The target was a DUF2867 domain-containing protein from Xenorhabdus. Its binding site was a largely helical surface, rich in aliphatic and aromatic side chains, with some basic residues and contributions from nearby loops.

Target sequence: MKNVADGNLILPLTSLFSLYRGYAVTFLGIVNSKEHKTWKHPTPFLPCFHFYEIHESKPIKVSSEEIIHTVKDFETPDDLLIKILLAIRNAPDYFLNRIKRKNRNHEFGLKTFTVLNENSHEISMGLTGRFWQMDLGIIKQPNLESFIHFDDNKSAKLVLRFFVKEHLDGYRSLVTETFVFCPTNNIKKIFTLYWLIIRPASGFIRKRMLSAIINKLKNKYA

The starting design was a 65-residue minibinder that met this surface with two helices.

Starting sequence: TEEIRAYMREARRSARAVLKIYKRLKASGDLTPEMEEAVKNNFRLYRGYTAAGQKFIEEEEKKAQ

This is the structural model for those sequences.
């Protein structure tokens, strides 16, 4: 950043991300090799990535530890539209277990994703699979080493990163990022078709999730 | 309702992009069975997502009247 920490600078950056989302429905979250080479803060847990999504919450005056703790305890928002969208995604009987696991989300959430790192400012989680298939084709990785070294030339690797962005006067926002690596050009083509369809719904759910987390934090300080 | 309308616009744009890619792959003979199955799943998801969104908008508009 070439400007000092100023409310105007933070606001224009937030407006740029909002403007990109408002206009960048045309970018579609696909990362070319030039963009990847100049990426400011790439996830260290993928060799590269081809797809990216970012969402940022409104700022709140809460410590980073409390924000990360709330993310770890997060439950899916009780929003009827989000429940319908998730049910449609899980239409095969095979995915009815996700609805049941949602009722036990603390146990199954960690079981599905591999925690890659965790501290007071950040949590990153990994997932491997063939997400474009009806059954998601998830291949569970037991630990960080297994995730990093996994390469079957058929499966995508996804990193979900939550981190706290510092603002002025003790305000912080929660940022959620998704990085996706595809091991071959064929998988990248298949994943592109999936990504284009799922991205609007995923983005809508992500925005609702961030709002729910912020509201939970606000209730703690009411 | 405006969030849902924005989501619907993004979904239609994405569906047009997928259809364009599908037609190009079919014309060039590069369409594999795996890609064909993925496209079928994708349009089923798209139709489900857009139908749910549209129904929710219509219900909200009925309440406003």
């Amino acid at each position: 950043m070439k400007n000092v920490a100023d409310g105007n600078l933070i606001l224009p950056l937030t407006s740029l991300f909002s403007l990109y989302r408002g206009y960048a429905v045309t970018f579609l979250g696909i990362v070319n090799s030039k963009e990847h080479k100049t990426w400011k803060h790439p996830t260290p847990f993928l060799p590269c990535f081809h797809f990216y999504e970012i969402h940022e919450s409104k700022p709140i005056k809460v410590s980073s530890e409390e924000i990360i703790h709330t993310v770890k305890d997060f439950e899916t928002p009780d929003d009827l539209l989000i429940k319908i969208l998730l049910a449609i995604r899980n239409a095969p009987d095979y995915f009815l277990n996700r609805i049941k696991r949602k009722n036990r989300n603390h146990e199954f959430g960690l079981k599905t994703f591999t925690v890659l790192n965790e501290n007071s400012h950040e949590i990153s989680m990994g997932l491997t699979g063939r997400f474009w298939q009806m059954d998601l084709g998830i291949i569970k990785q037991p630990n960080l080493e297994s995730f990093i070294h996994f390469d079957d030339n058929k499966s995508a690797k996804l990193v979900l990163r939550f981190f706290v962005k510092e603002h002025l006067d003790g305000y912080r926002s929660l940022v959620t990022e998704t990085f996706v690596f595809c091991p071959t050009n064929n998988i990248k083509k298949i994943f592109t078709l999936y990504w284009l369809i799922i991205r609007p719904a995923s983005g809508f759910i992500r925005k609702r999730m961030l709002s729910a987390i912020i509201n939970k934090l606000k209730n703690k300080y009411a | 309702t405006e969030e849902i309308r924005a989501y619907m616009r993004e979904a239609r744009r994405s569906a047009r992009a997928v259809l364009k890619i599908y037609k190009r792959l079919k014309a060039s003979g590069d369409l594999t069975p795996e890609m064909e199955e993925a496209v079928k799943n994708n349009f089923r998801l798209y139709r489900g997502y857009t139908a749910a969104g549209q129904k929710f908008i219509e219900e909200e508009e009925k309440k406003a009247q």

All structures and effects on binding described here came from computation, not experiment. Each candidate was made from the working design, meaning the best design so far, and compared with it. Mutations always refer to the binder.

## Candidate 1: D30G

D30G scored level with the starting design and was not kept. Position 30 lay in the loop between the binder's helices, where neither aspartate nor glycine made lasting contact with the target.

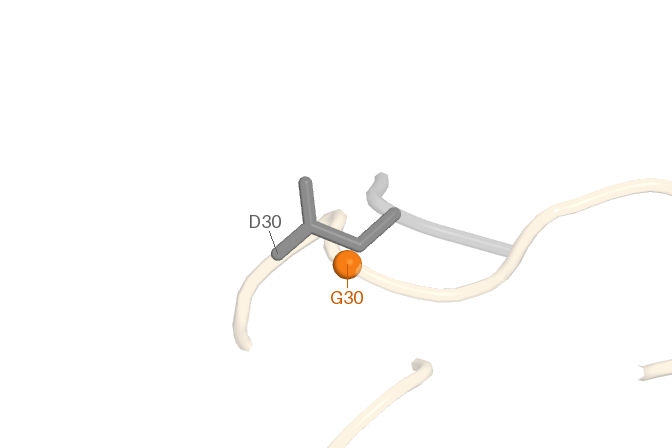
D30G, with no target residue near enough to draw; close-ups show the old side chain in gray, the new one in orange and target residues in blue. These views use one predicted model apiece and draw its polar contacts as dashes; the text goes by what most predictions agree on, which may be fewer bonds.

## Candidate 2: I21R

I21R, in the first helix, left predicted affinity about the same and was set aside. Isoleucine had rested against target L193, while arginine reached both L193 and L196. Its long aliphatic stem could plausibly stand in for a hydrophobic side chain, but the extra reach brought no clear advantage.

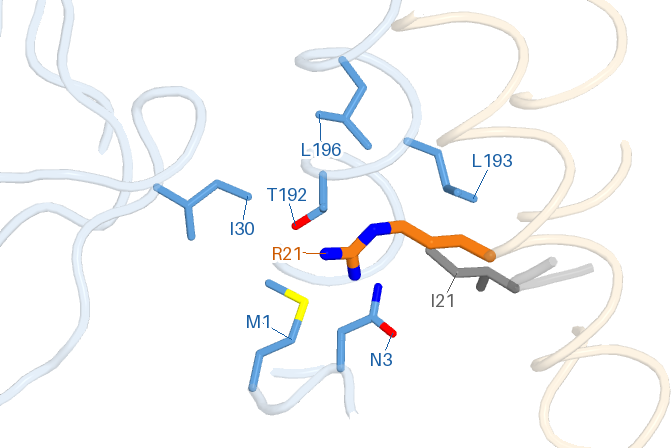
I21R beside target T192, L193 and L196.

## Candidate 3: N42Y

N42Y, in the second helix, scored below the working design. Asparagine had formed a hydrogen bond to the backbone of target L193 and nestled against Y194 and I197. With tyrosine, the binder could not be placed reliably. The ring may have been too large for a space that suited a compact amide.

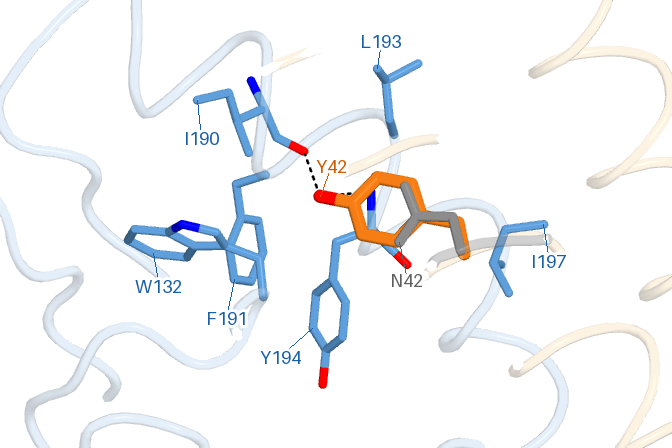
N42Y among target W132, L193, Y194 and I197.

## Candidate 4: S14R and A64E

Together, S14R and A64E were expected to reduce affinity. Binder S14, in the first helix, had hydrogen-bonded to the backbone of target L196, whereas A64, near the end of the second helix, had no stable partner. The modelled complex became uncertain. Replacing a small hydrogen-bonding residue with a long charged one seemed the likelier cause, although neither mutation was tested alone.

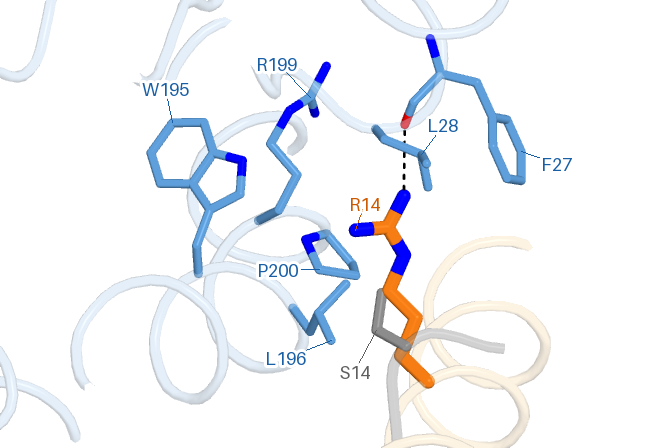
S14R near target L28, L196, R199 and P200.

## Candidate 5: Y49V

The Y49V candidate scored below the working design. From the second helix, tyrosine had lain against target L85 and A201, and valine gave no dependable binding arrangement. A short, branched side chain probably could not span the distance that the ring had covered.

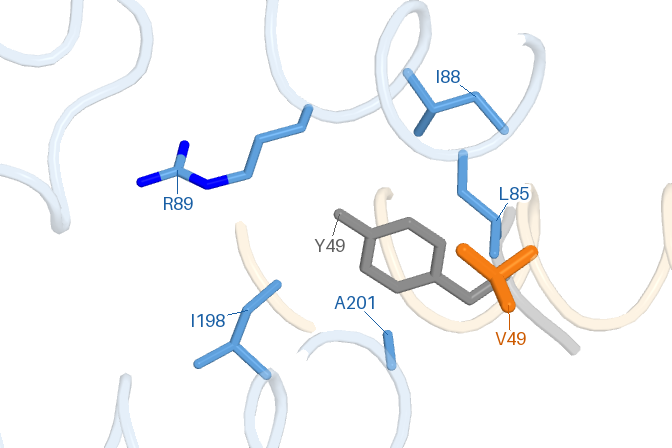
Y49V facing target L85, I88 and A201.

## Candidate 6: E10M and Y49V

Combining E10M with Y49V was also expected to reduce affinity, so the starting sequence remained the working design. Binder E10, in the first helix, had touched target P200. The binder's placement was again unresolved, leaving methionine's own effect unknown, except that it did not make up for the missing tyrosine.

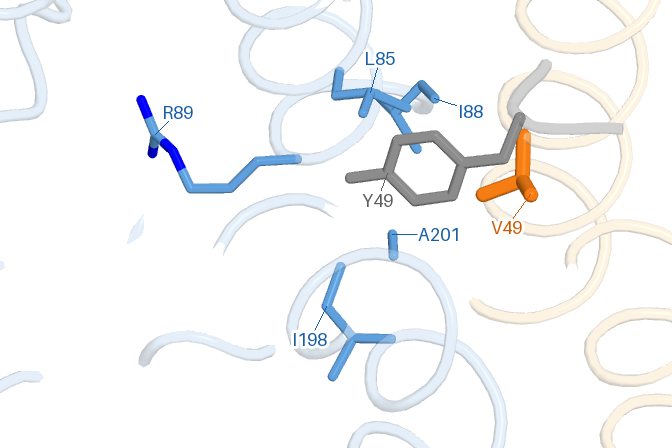
Y49V in the double mutant, with target L85, I88 and A201.

## Candidate 7: F56K

F56K scored above the starting sequence and became the working design. Both phenylalanine and lysine, late in the second helix, leaned on target L81. Elsewhere, binder R44 gained a hydrogen bond to the backbone of target I88. Lysine may have suited the edge of the interface, where its stem could meet the leucine while its charge stayed in water.

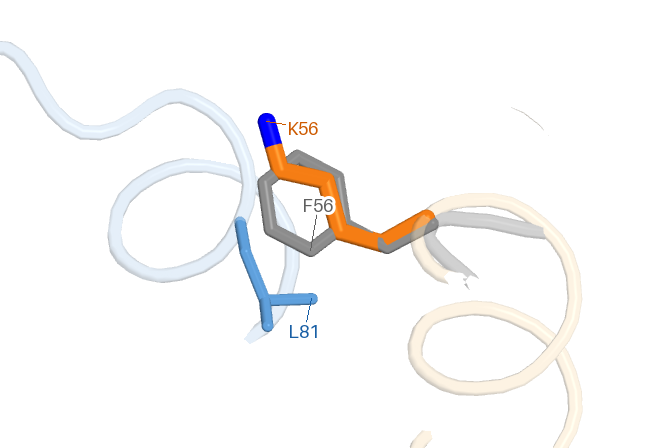
F56K beside target L81, with the old binder superimposed on the new pose.

## Candidate 8: E34R and L45K

The pair E34R and L45K scored far below the working design. In the second helix, E34 had hydrogen-bonded to target W132 and touched I190, while L45 had sat against target I88 and Y194. No trustworthy arrangement emerged for the mutant. Reversing the charge at position 34 or burying a charge at position 45 could each have been costly, and the effects could not be separated.

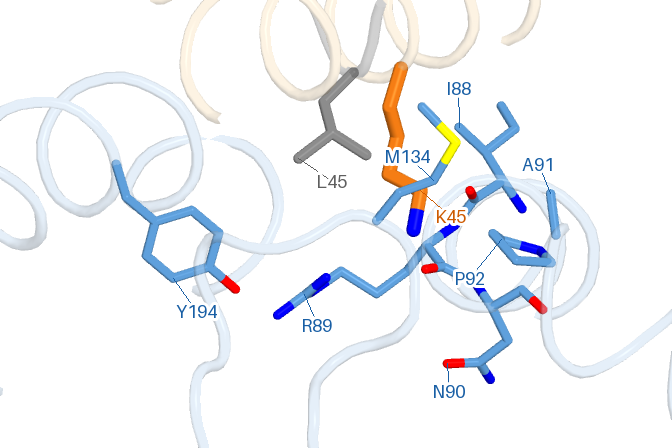
L45K near target I88, R89 and Y194, with the variant superimposed on the earlier design's pose.

## Candidate 9: G53M

G53M was expected to enhance affinity and was carried forward with F56K. Glycine, in the second helix, had only grazed target L81, whereas methionine reached L81, L85 and F204. Some contacts elsewhere disappeared, including that of binder A11 with target P200. The flexible, nonpolar side chain probably filled vacant space over a hydrophobic patch, and replacing glycine may also have steadied the helix.

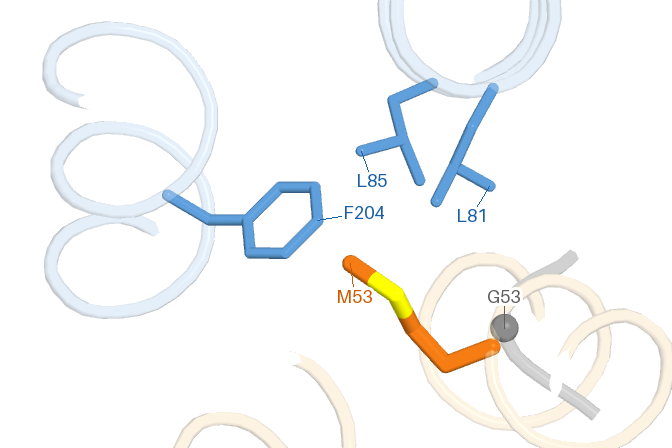
G53M with target L81, L85 and F204.

## Candidate 10: E34N and Y49R

A large reduction in affinity was predicted for E34N with Y49R. Asparagine gave up the contact that glutamate had made with target I190. Arginine retained tyrosine's contacts with target L85, I88 and A201 and added a hydrogen bond to the L85 backbone, but lost I198. Binder N41 and R44 also lost their hydrogen bonds to the target backbone. A charge in such nonpolar surroundings may have cost more than the new bond repaid, though either mutation could have contributed.

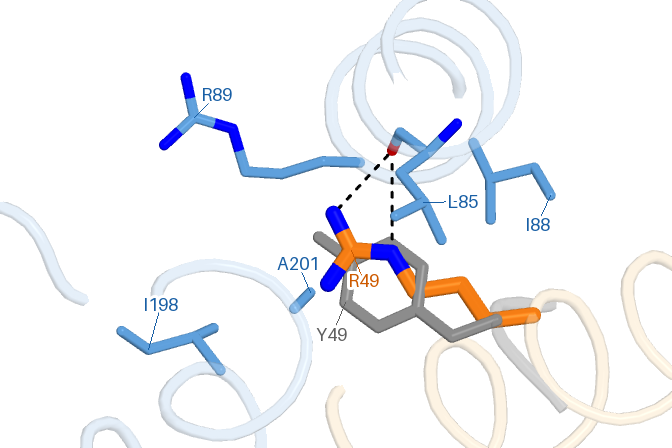
Y49R among target L85, I88, I198 and A201.

## Candidate 11: E34I

E34I made no appreciable difference to predicted affinity and was not adopted. Isoleucine only brushed target I190, against which glutamate had packed. This suggested that the negative charge at binder position 34 was dispensable in this design.

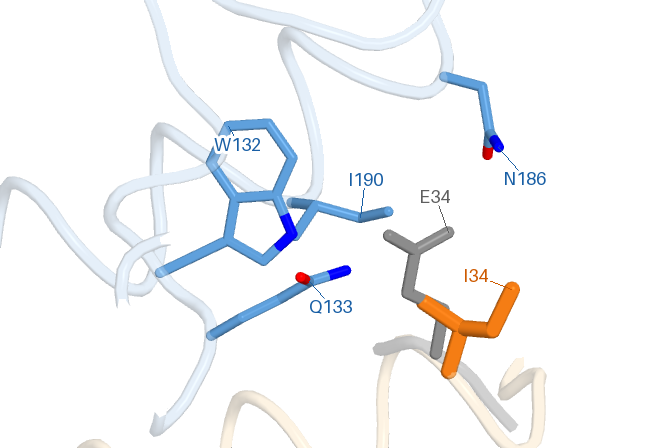
E34I near target W132, Q133, N186 and I190.

## Candidate 12: Y7R

With Y7R, the binder scored below the working design. The tyrosine, in the first helix, had covered target P200, A201 and F204. Arginine kept only F204 and brought its positive charge close to target K207, and the salt bridge between binder E3 and target R208 was lost. Poorer packing and charge repulsion together offered a reasonable explanation.

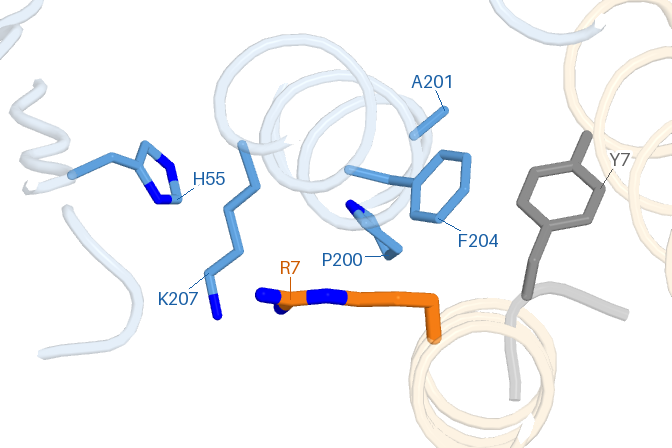
Y7R with target P200, A201, F204 and K207.

## Candidate 13: D30G and Y49W

D30G with Y49W scored far above the working design, and both mutations were kept. Binder position 30 still had no lasting target contact. Tryptophan preserved tyrosine's contacts with target L85, I88, I198 and A201, extended to R89 and I197, and hydrogen-bonded to the L85 backbone.

Because D30G alone had been neutral earlier, tryptophan was the probable source of the gain. Its indole offered a broad nonpolar face and a hydrogen bond donor without the charge that arginine had carried.

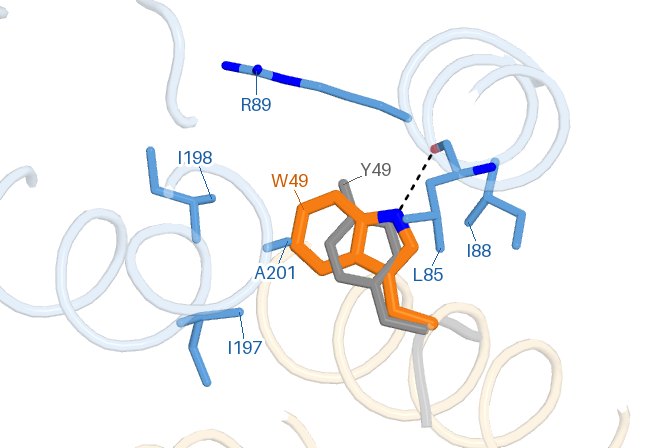
Y49W among target L85, I88, R89, I197, I198 and A201.

## Candidate 14: N42A

N42A scored on a par with the working design and was not retained. Alanine lost the hydrogen bond to the backbone of target L193, but kept I197 and added Y194. Among other shifts, binder E10 gained a salt bridge to target R199. Taken with N42Y, this suggested that small size mattered more at position 42 than the hydrogen bond did.

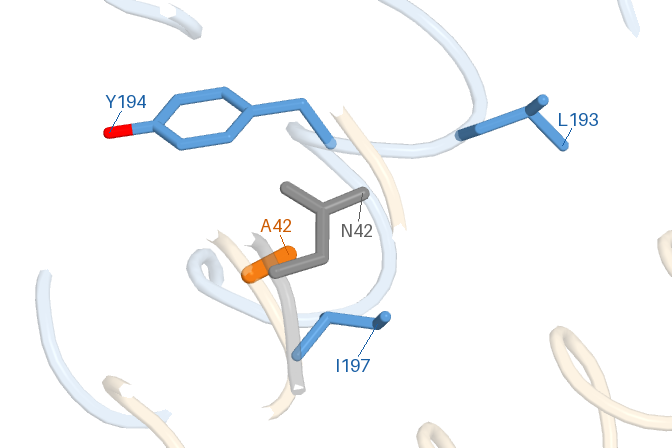
N42A beside target L193, Y194 and I197.

## Candidate 15: E3D and V18Y

E3D and V18Y, both in the first helix, were jointly expected to enhance affinity and entered the working design. Aspartate preserved glutamate's salt bridge to target R208 and its contact with F204. Tyrosine met target L193, L196 and I197, as valine had.

Elsewhere, binder I4 and A11 gained contacts with target L81 and P200, respectively, and binder E10 paired with target R199, while binder N42 lost its hydrogen bond. The ring may have covered the aliphatic patch more fully, but the contacts did not reveal which mutation mattered.

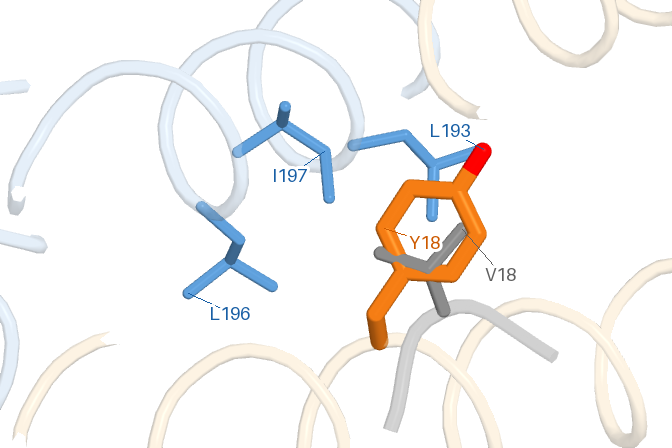
V18Y against target L193, L196 and I197.

## Candidate 16: E34K and M35R

Introducing E34K and M35R was expected to reduce affinity sharply. Early in the second helix, E34 had hydrogen-bonded to target W132 and touched I190, and M35 had lain against target K189 and I190. The mutant was modelled in a different pose, with lysine on target P47 and C48. Arginine bonded to the backbones of target P44 and I148, close to the like charge of K157. Added positive charge near target K189 may have disfavored the original pose, although neither mutation was isolated.

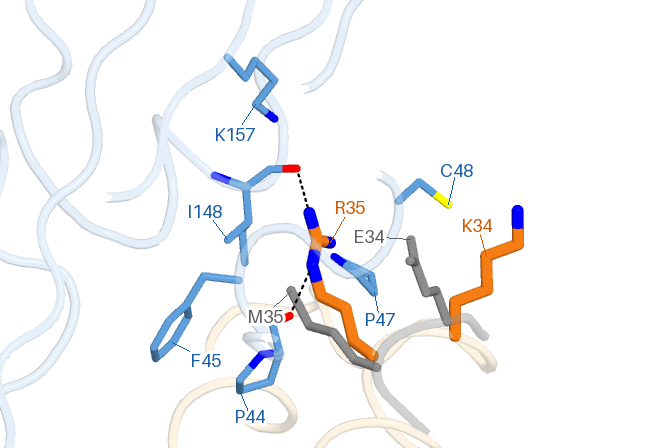
M35R and E34K near target P44, P47, C48, I148 and K157, with the old binder superimposed on the new pose.

## Candidate 17: W49V

W49V scored below the working design, which therefore kept its tryptophan. Valine merely skimmed target I84 and A201, forfeiting the indole's broad packing and its hydrogen bond to target L85. A new salt bridge from binder E60 to target R208 did not compensate. As with Y49V, valine appeared too short for this position.

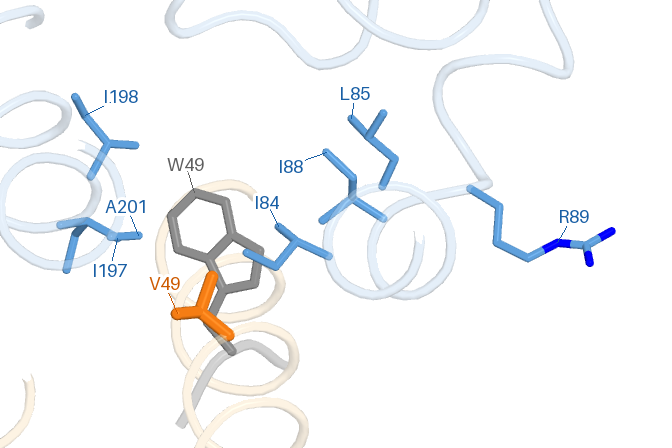
W49V with target I84, L85, I88, I198 and A201.

## The resulting design

The best design overall was candidate 15, which carried E3D, V18Y, D30G, Y49W, G53M and F56K. It scored far above the starting design, and its interface was predicted with confidence.

Final sequence: TEDIRAYMREARRSARAYLKIYKRLKASGGLTPEMEEAVKNNFRLYRGWTAAMQKKIEEEEKKAQ

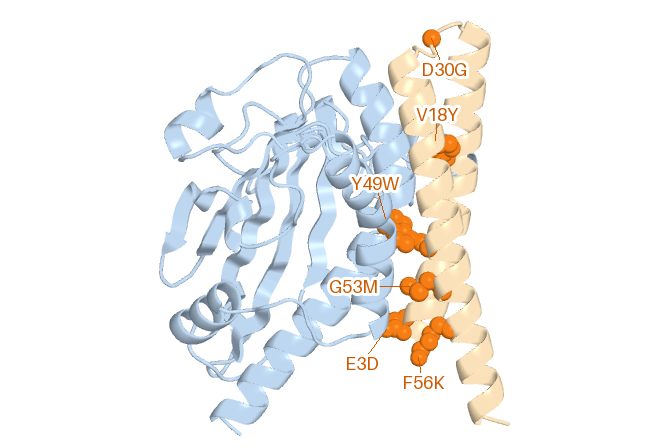
The final complex, with the target in pale blue, the binder in pale orange and the side chains that differ from the start as orange spheres.

The predictions favored large, uncharged side chains over the target's hydrophobic helices. Binder position 49 did best with tryptophan, spanning the surface from target L85 and I88 to I198 and A201, and position 53 preferred methionine to glycine against target L81, L85 and F204. On the first helix, tyrosine suited position 7 beside target P200. Tyrosine at 18 was favored together with aspartate at 3.

Polar contacts surrounded this core, with acidic binder residues 3 and 10 pairing with target R208 and R199. Position 42 accepted a compact residue, position 56 favored lysine over phenylalanine, and positions 21 and 30 tolerated the changes tried.

The predictions argued against valine at 49, a bulky ring at 42 and arginine at 7. Positive charge at 14, 34, 35, 45 or 49 also looked best avoided, although that evidence came only from paired mutations.